The target was a VapC family toxin of a type II toxin-antitoxin system from Acidobacteriota, possibly a single domain of the full protein. The site was a mostly helical surface, with adjoining loops, near the C-terminal end of the sequence, and the binder was a nanobody. All structures and outcomes described here were computed, and none was measured.

Target sequence: MEKIIVDSSVAVKWFVIETDSIKAKQVLLEYKQGLWEFLAPDLIYAEYGNIIWKKQVFQGFDANDANSAIKDFQNIQFTMTPARSVFKEAFQIAVKYKRTFYDSLYLALSVRENCRFVTAGERFYNSVRADFPNIILLSNWQ

Starting nanobody sequence: DVQLQASGGGSVQAGGSLRLSCVASQNNIFAFYTGWYRQVPGSQRERVALILLDSPFYAGSVEGRFTISRDNAKNSIYLQMNNLKPEDSAVYYCRAAGGRLYWGQGTQVTVSS

Here is the predicted structure of the unmutated complex.
């Protein structure tokens, strides 16, 4: 079982139909088949919850579907890493590439764990991919 | 065009030490994200040690035995390898990231029993 990092941009696509949900569900299927151990900073729960909350409150997402998306995500077994463990590295990445601290936490963790990081965040991916070959854009997932 | 020159490889008996050096042709190439990789013929390069800004990270197989360091004034990084084992035998490559990945030519390390 190999380690992989996914972020909230990928996880949302598992339970909310969006662009590249087919690719995201392929990653989830591989996890269910035992190919992947999912790693993430503990922040992922806060990010996921906030995304679903915004969809329900501001974007007309059905309340029952939102509750299901929360429940289904809670059933995914992440190996959680404290943000504190990569806090300094994430800050330096965010400053250097002028991206959010939140996205940079995932990348910093992938460097520490020497594993791939899958994201749907095209802007972040494009900002860092020349220096961090372990970041993978979800639309390119195989 | 940035060139990285790795040196300091050689043959040693198990338990011995070596110090690898990598010198860059331009300033500040090692300032942010840099490290050492190694490759045995027929395998992919594997990460041995790196520095992200000021934080070192090591492969589990070398932790406690190898130390990465950087001297920005000399445009150099180093790998101090202590208590060498036969499984440490490989070609060692330095790498830097600076808008693209730059690789050194490699230096052979051979550890005999």

Residues were numbered sequentially along each chain, without an antibody numbering scheme. On the target, the site included the helical residues Lys88, Glu89, Gln92, Ile93, Lys96, Tyr97, Val111, Arg112, Ala130 and Asp131, and the loop residues Asn114, Phe132 and Pro133. Every edit was made in the nanobody, and each design was built on and compared with the best one up to that point, called the parent.

The first design had phenylalanine in place of Leu50, a CDR2 residue that rested against the target's Val111. The edit was predicted to make the binder far less sticky toward the target. The ring still met Val111, so the contacts alone did not explain the loss, although the space may have been too tight for an aromatic group. Leucine was kept.

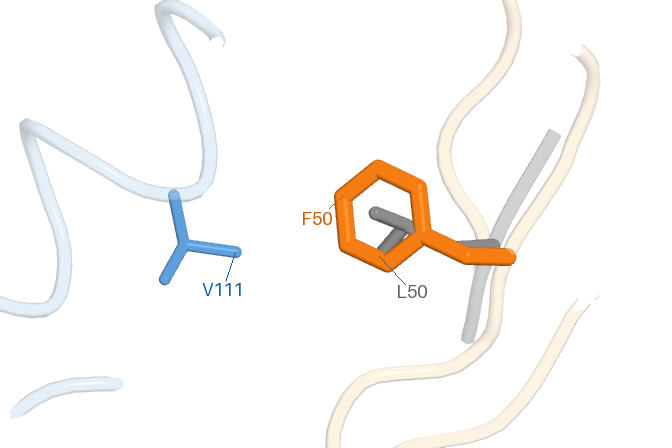
Phenylalanine in place of Leu50 near the target's Val111, with the old side chain in gray, the new one in orange and target residues in blue, as in all close-ups. Dashes in these pictures mark polar contacts in a single prediction; the text counts only contacts that most of the models share.

In CDR1, glycine was tried in place of Tyr33, whose ring lay against the target's Val111 and Phe132. Predicted binding fell far below that of the parent, and the edit was dropped. The complex could not be modelled with confidence. Removing the side chain presumably left these nonpolar target residues without a packing partner.

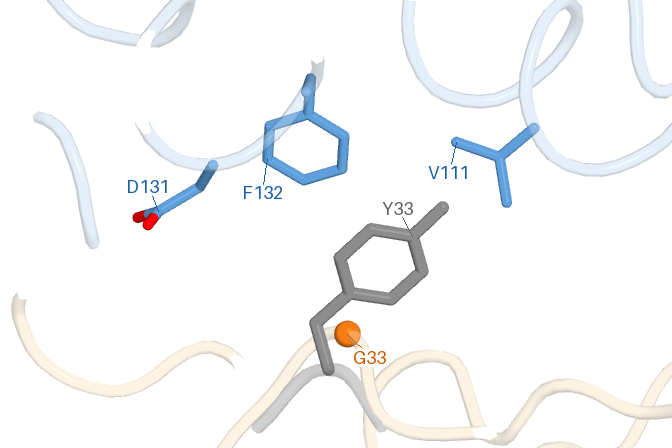
Glycine in place of Tyr33, laid onto the parent's pose, with the target's Val111, Asp131 and Phe132.

Two edits came together in the next design: serine in place of Ala31, a CDR1 residue with no steady target contact, and threonine in place of Ser55, a CDR2 residue that touched and hydrogen-bonded to the target's Glu89. This form was predicted to grip the target more tightly and became the parent. Ser31 made no steady contact either, while Thr55 kept both interactions with Glu89. Threonine retains the hydroxyl and adds a methyl group that might steady it, but the gain could not be assigned to either edit alone.

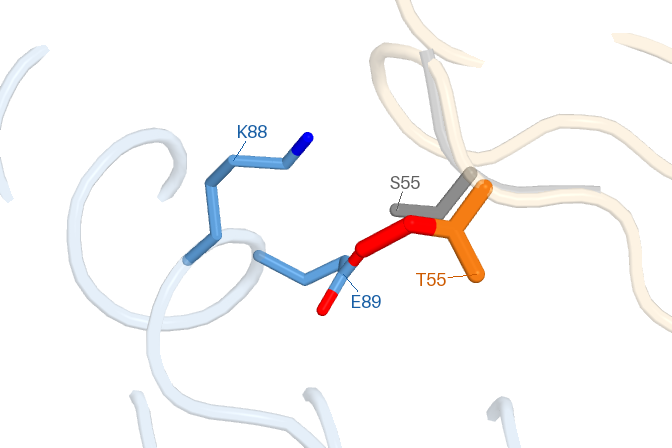
Threonine in place of Ser55, with the target's Lys88 and Glu89.

Glutamate was then put in place of Gly99, a CDR3 residue whose backbone hydrogen-bonded to the target's Asp131. The predicted advantage lay with the parent by a wide margin, and glycine stayed. No reliable binding pose emerged. A side chain may have crowded the close backbone approach or restricted the shape of the loop, and a negative charge beside Asp131 could have added repulsion.

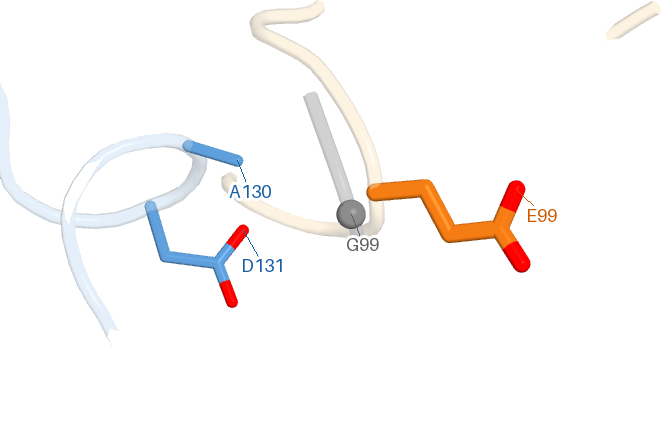
Glutamate in place of Gly99, laid onto the parent's pose, with the target's Ala130 and Asp131.

Another design had arginine in place of Tyr33, the residue facing the target's Val111 and Phe132. The predicted consequence for complex formation was a large loss, and the edit was discarded. The binder could not be placed on the target with confidence. Arginine offered bulk, but its charged tip was probably costly to bury against a nonpolar patch.

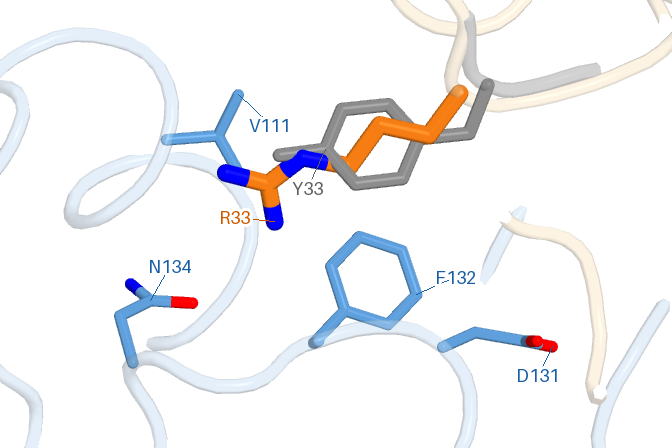
Arginine in place of Tyr33, laid onto the parent's pose, with the target's Val111, Asp131, Phe132 and Asn134.

Methionine was also tried in place of Tyr33, at the same contact with the target's Val111 and Phe132. It rendered the binder stickier in the prediction, and this design became the parent. Met33 touched only Phe132, and the binder's Leu52 lost its own contact with that residue, so added contacts did not account for the gain. Taken with glycine and arginine, the result suggested that the position needed a nonpolar side chain, and that a flexible one fitted more easily than the tyrosine ring.

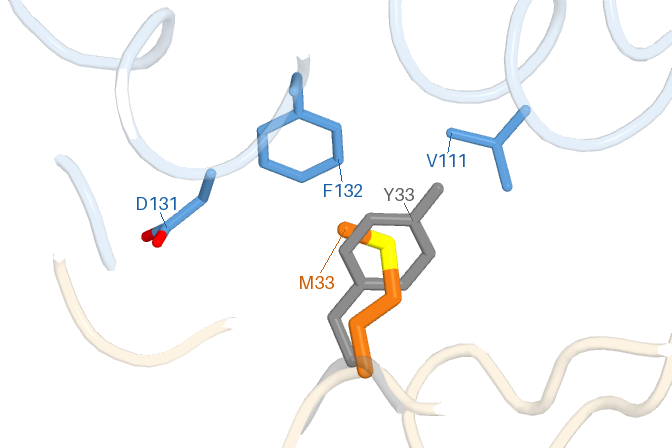
Methionine in place of Tyr33, with the target's Val111, Asp131 and Phe132.

The following design combined valine in place of Phe32, a CDR1 residue then nestled against the target's Lys96, Tyr97 and Phe132, with arginine in place of Gly99, the backbone partner of the target's Asp131. Predicted binding dropped sharply, and neither edit was kept. The pose was too uncertain for contacts to be assigned. Valine may have been too short to replace the ring, or arginine may have disturbed CDR3 despite a charge complementary to Asp131; the two effects could not be separated.

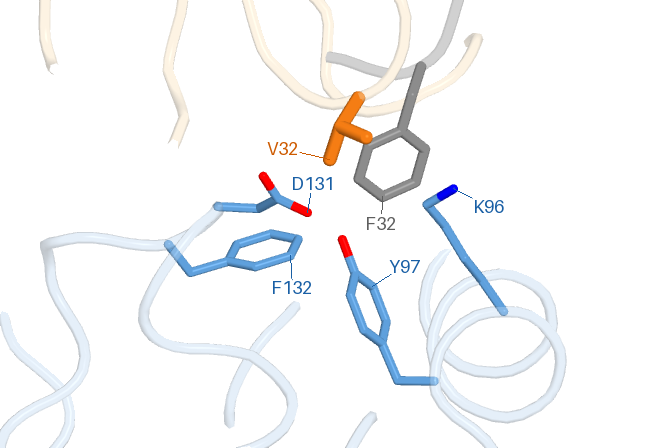
Valine in place of Phe32, with the target's Lys96, Tyr97, Asp131 and Phe132.

In CDR2, glutamate was introduced in place of Asp54, which had no lasting contact with the target. This form was expected to grip about as tightly as the parent, which was retained. The longer side chain only grazed the target's Lys88. Although the charges were complementary, such a fleeting contact at the rim probably contributed little.

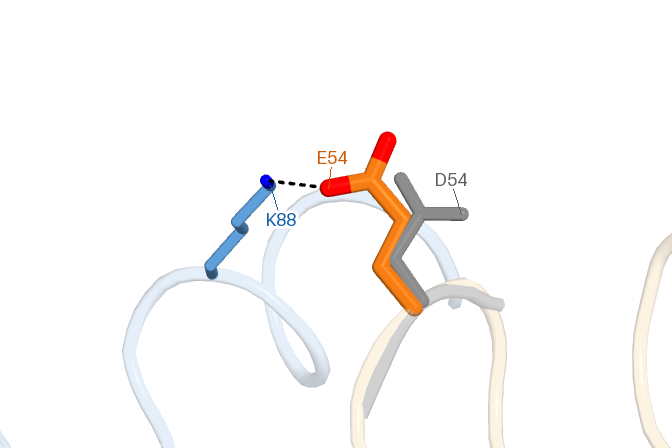
Glutamate in place of Asp54, with the target's Lys88.

Tyrosine was next put in place of Phe57, a CDR2 residue that lay across the target's Val111 and Arg112. The computed comparison of binding favored the parent, so phenylalanine stayed. Tyr57 kept both contacts, but the binder's Thr55 no longer packed against the target's Glu89. The added hydroxyl may have shifted this part of the loop slightly.

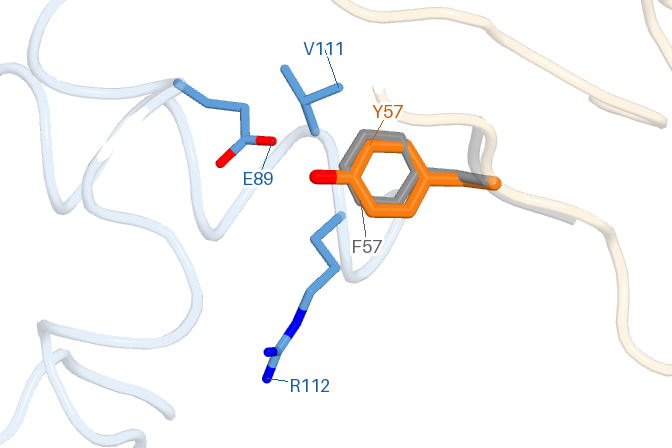
Tyrosine in place of Phe57, with the target's Glu89, Val111 and Arg112.

A CDR3 design had alanine in place of Gly98, whose backbone also hydrogen-bonded to the target's Asp131. The edit made essentially no difference to predicted complex formation and was not adopted. Ala98 only brushed Asp131, and the hydrogen bond was no longer evident. That bond therefore appeared dispensable, or its loss was offset in a way the contacts did not reveal.

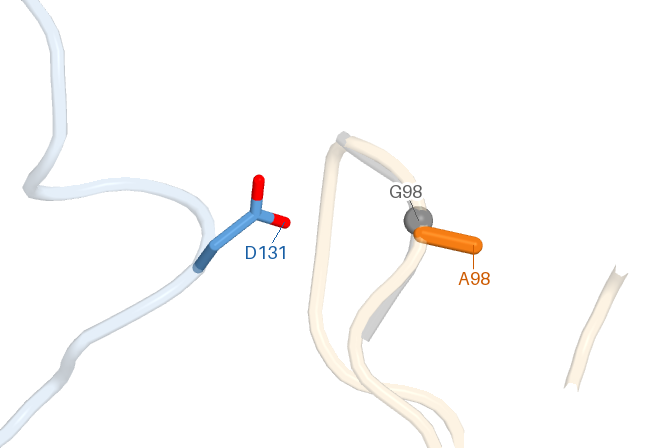
Alanine in place of Gly98, with the target's Asp131.

Further along CDR3, valine was tried in place of Leu101, which sat against the target's Asp131 and Pro133. The binder was predicted to become much less sticky, and leucine was retained. Val101 lost Pro133 and made only glancing contact with the target's Ala130 and Asp131. The binder's Met33 gained a contact with Asp131, and its Arg95 formed a hydrogen bond to that residue's backbone, but these evidently did not compensate. The shorter, β-branched side chain probably could not reach the proline ring.

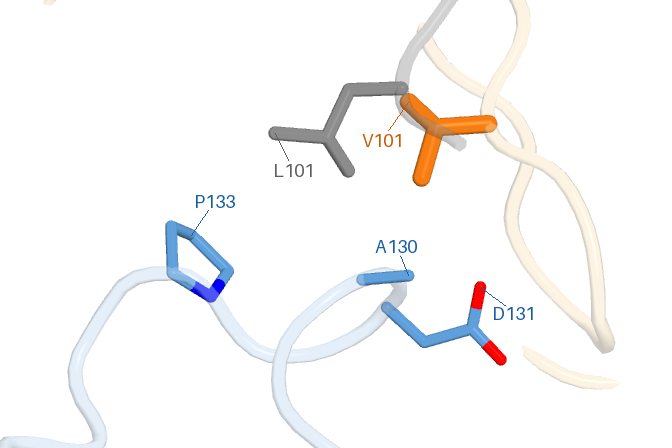
Valine in place of Leu101, with the target's Ala130, Asp131 and Pro133.

Leucine was then placed at position 33, in place of the methionine that touched the target's Phe132. Predicted binding was about level with that of the parent, and methionine was kept. Leu33 made the same contact, suggesting that a medium-sized nonpolar side chain mattered more than the sulfur or the unbranched shape of methionine.

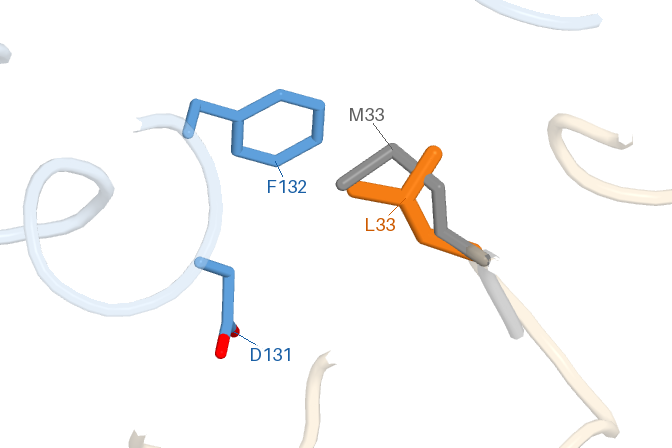
Leucine in place of Met33, with the target's Asp131 and Phe132.

The next design had methionine in place of Gly99, at the backbone hydrogen bond to the target's Asp131. This form was predicted to hold the target far less tightly and was set aside. It yielded no dependable pose. Since an uncharged side chain fared as poorly as glutamate, the likelier explanation was a lack of room or a backbone conformation that required glycine.

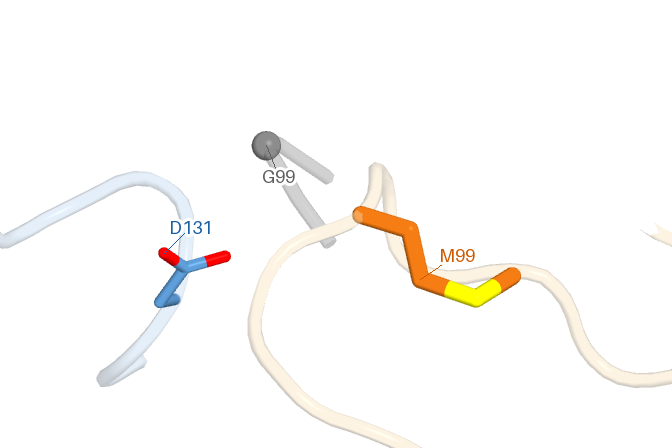
Methionine in place of Gly99, with the target's Asp131.

In CDR2, phenylalanine was put in place of Leu53, whose only target contact was Gln92. The predicted advantage in binding went to the new design, which became the parent. Phe53 kept Gln92 and also reached the target's Ile93 and Lys96, while the binder's Phe32 and Met33 both gained contact with the target's Asp131. The broad ring probably covered more of the helix, including the nonpolar stem of the lysine, and may have helped to seat CDR1.

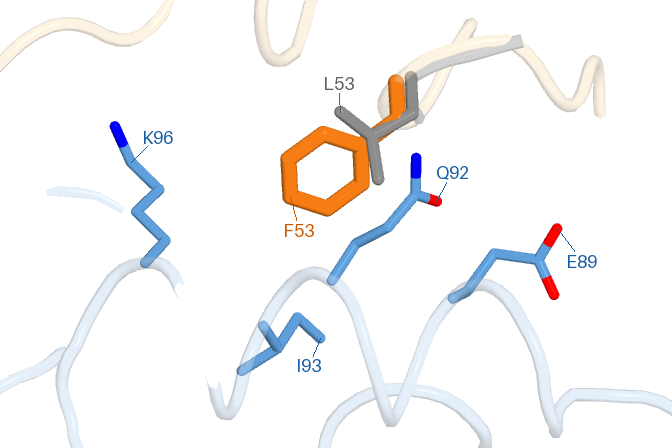
Phenylalanine in place of Leu53, with the target's Glu89, Gln92, Ile93 and Lys96.

Glutamine was tried in place of Phe57, which still spanned the target's Val111 and Arg112. The computed effect on complex formation was a loss, and the parent stood. Gln57 touched Arg112 but no longer Val111. A polar amide was presumably a poor substitute for a ring that could cover both the valine and the arginine side chain.

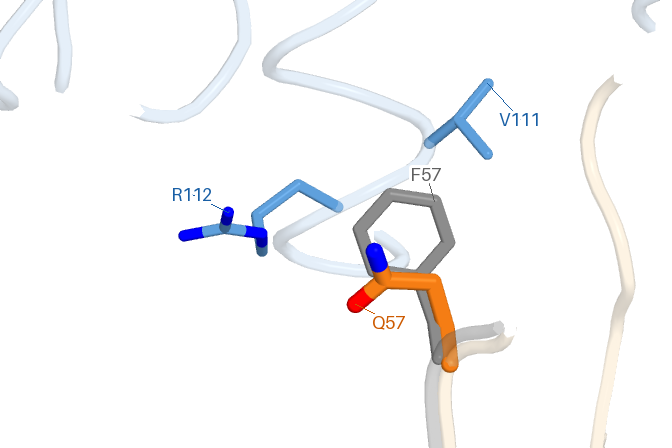
Glutamine in place of Phe57, with the target's Val111 and Arg112.

Tyrosine in place of Phe57, over the same target residues, was then tested on the parent that carried Phe53. It left the binder about as sticky as before in the prediction and was not carried forward. Tyr57 contacted both Val111 and Arg112, and this time no contact was lost elsewhere. The ring seemed to be the useful feature, with the hydroxyl neutral or costly depending on the rest of the loop.

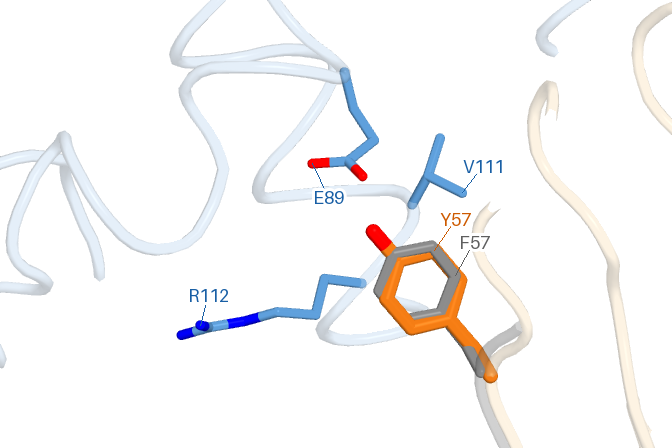
Tyrosine in place of Phe57 on the Phe53 parent, with the target's Glu89, Val111 and Arg112.

A further design paired leucine in place of Phe53, which touched the target's Gln92, Ile93 and Lys96, with aspartate in place of Gly98, a backbone partner of the target's Asp131. Predicted binding went down, and both edits were dropped. Leu53 reached only Gln92, and the binder's Phe32 and Met33 lost Asp131, undoing the contacts gained with phenylalanine. Asp98 kept the backbone hydrogen bond. The lost packing offered a plausible explanation, though repulsion between the two aspartates could not be excluded.

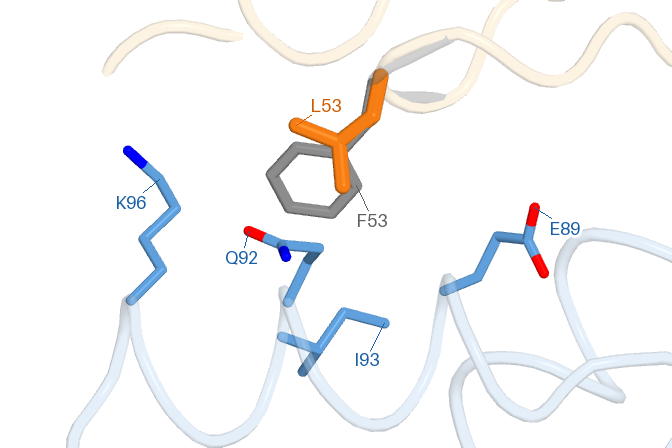
Leucine in place of Phe53, with the target's Glu89, Gln92, Ile93 and Lys96.

Lysine was also put in place of Phe57, the ring resting on the target's Val111 and Arg112. This form was predicted to grip the target far more weakly, and phenylalanine remained. No trustworthy model of the complex was obtained. Lysine removed the aromatic surface, as glutamine had, and brought a positive charge close to Arg112, which could explain the larger loss.

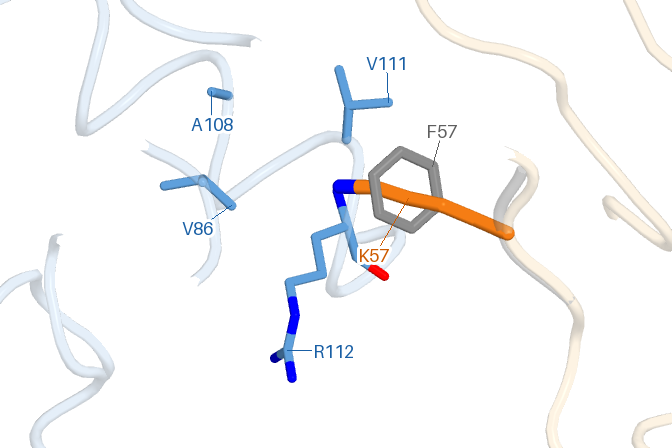
Lysine in place of Phe57, laid onto the parent's pose, with the target's Val86, Ala108, Val111 and Arg112.

The best design overall carried serine in place of Ala31, methionine in place of Tyr33, phenylalanine in place of Leu53 and threonine in place of Ser55. It was predicted to bind far better than the starting nanobody, and its interface was modelled with confidence.

Final nanobody sequence: DVQLQASGGGSVQAGGSLRLSCVASQNNIFSFMTGWYRQVPGSQRERVALILFDTPFYAGSVEGRFTISRDNAKNSIYLQMNNLKPEDSAVYYCRAAGGRLYWGQGTQVTVSS

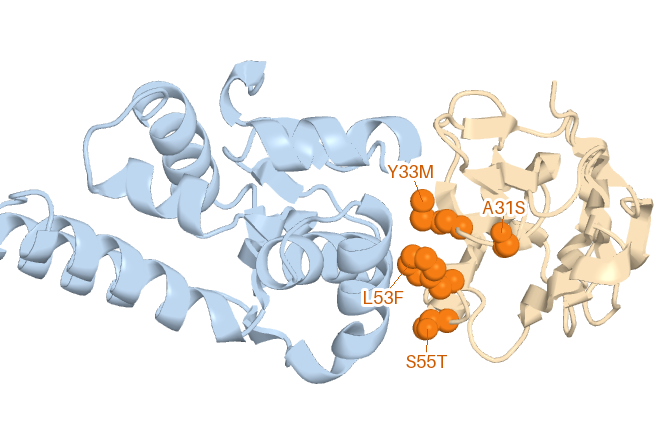
The whole final complex, with the target in pale blue, the binder in pale orange and the side chains that differ from the start as orange spheres.

Overall, the predictions favored a binder that covered the target's nonpolar patches with well-sized side chains. They preferred phenylalanine at binder position 53, against the target's Gln92, Ile93 and Lys96, and an aromatic ring at 57, over Val111 and Arg112, where phenylalanine was the safer choice. Methionine or leucine suited position 33, against the target's Phe132, and leucine at 101 supplied the reach to Pro133. The binder's Phe32 adjoined the target's Lys96, Tyr97, Asp131 and Phe132, but was never changed on its own. Its Leu52, against the target's Glu89 and Val111, and Ala97, against Asp131, were not varied.

The favored polar contacts were a hydroxyl at binder position 55, directed at the target's Glu89, and the glycine backbone at 99, bonded to Asp131; the neighboring Gly98 tolerated alanine. The framework residue Arg47, also unvaried, bonded to the backbone of the target's Val111 and touched Asn114. The predictions argued against replacing the binder's Gly99, enlarging Leu50 to phenylalanine, shortening Leu101 to valine, placing glycine or arginine at 33, and placing glutamine or lysine at 57.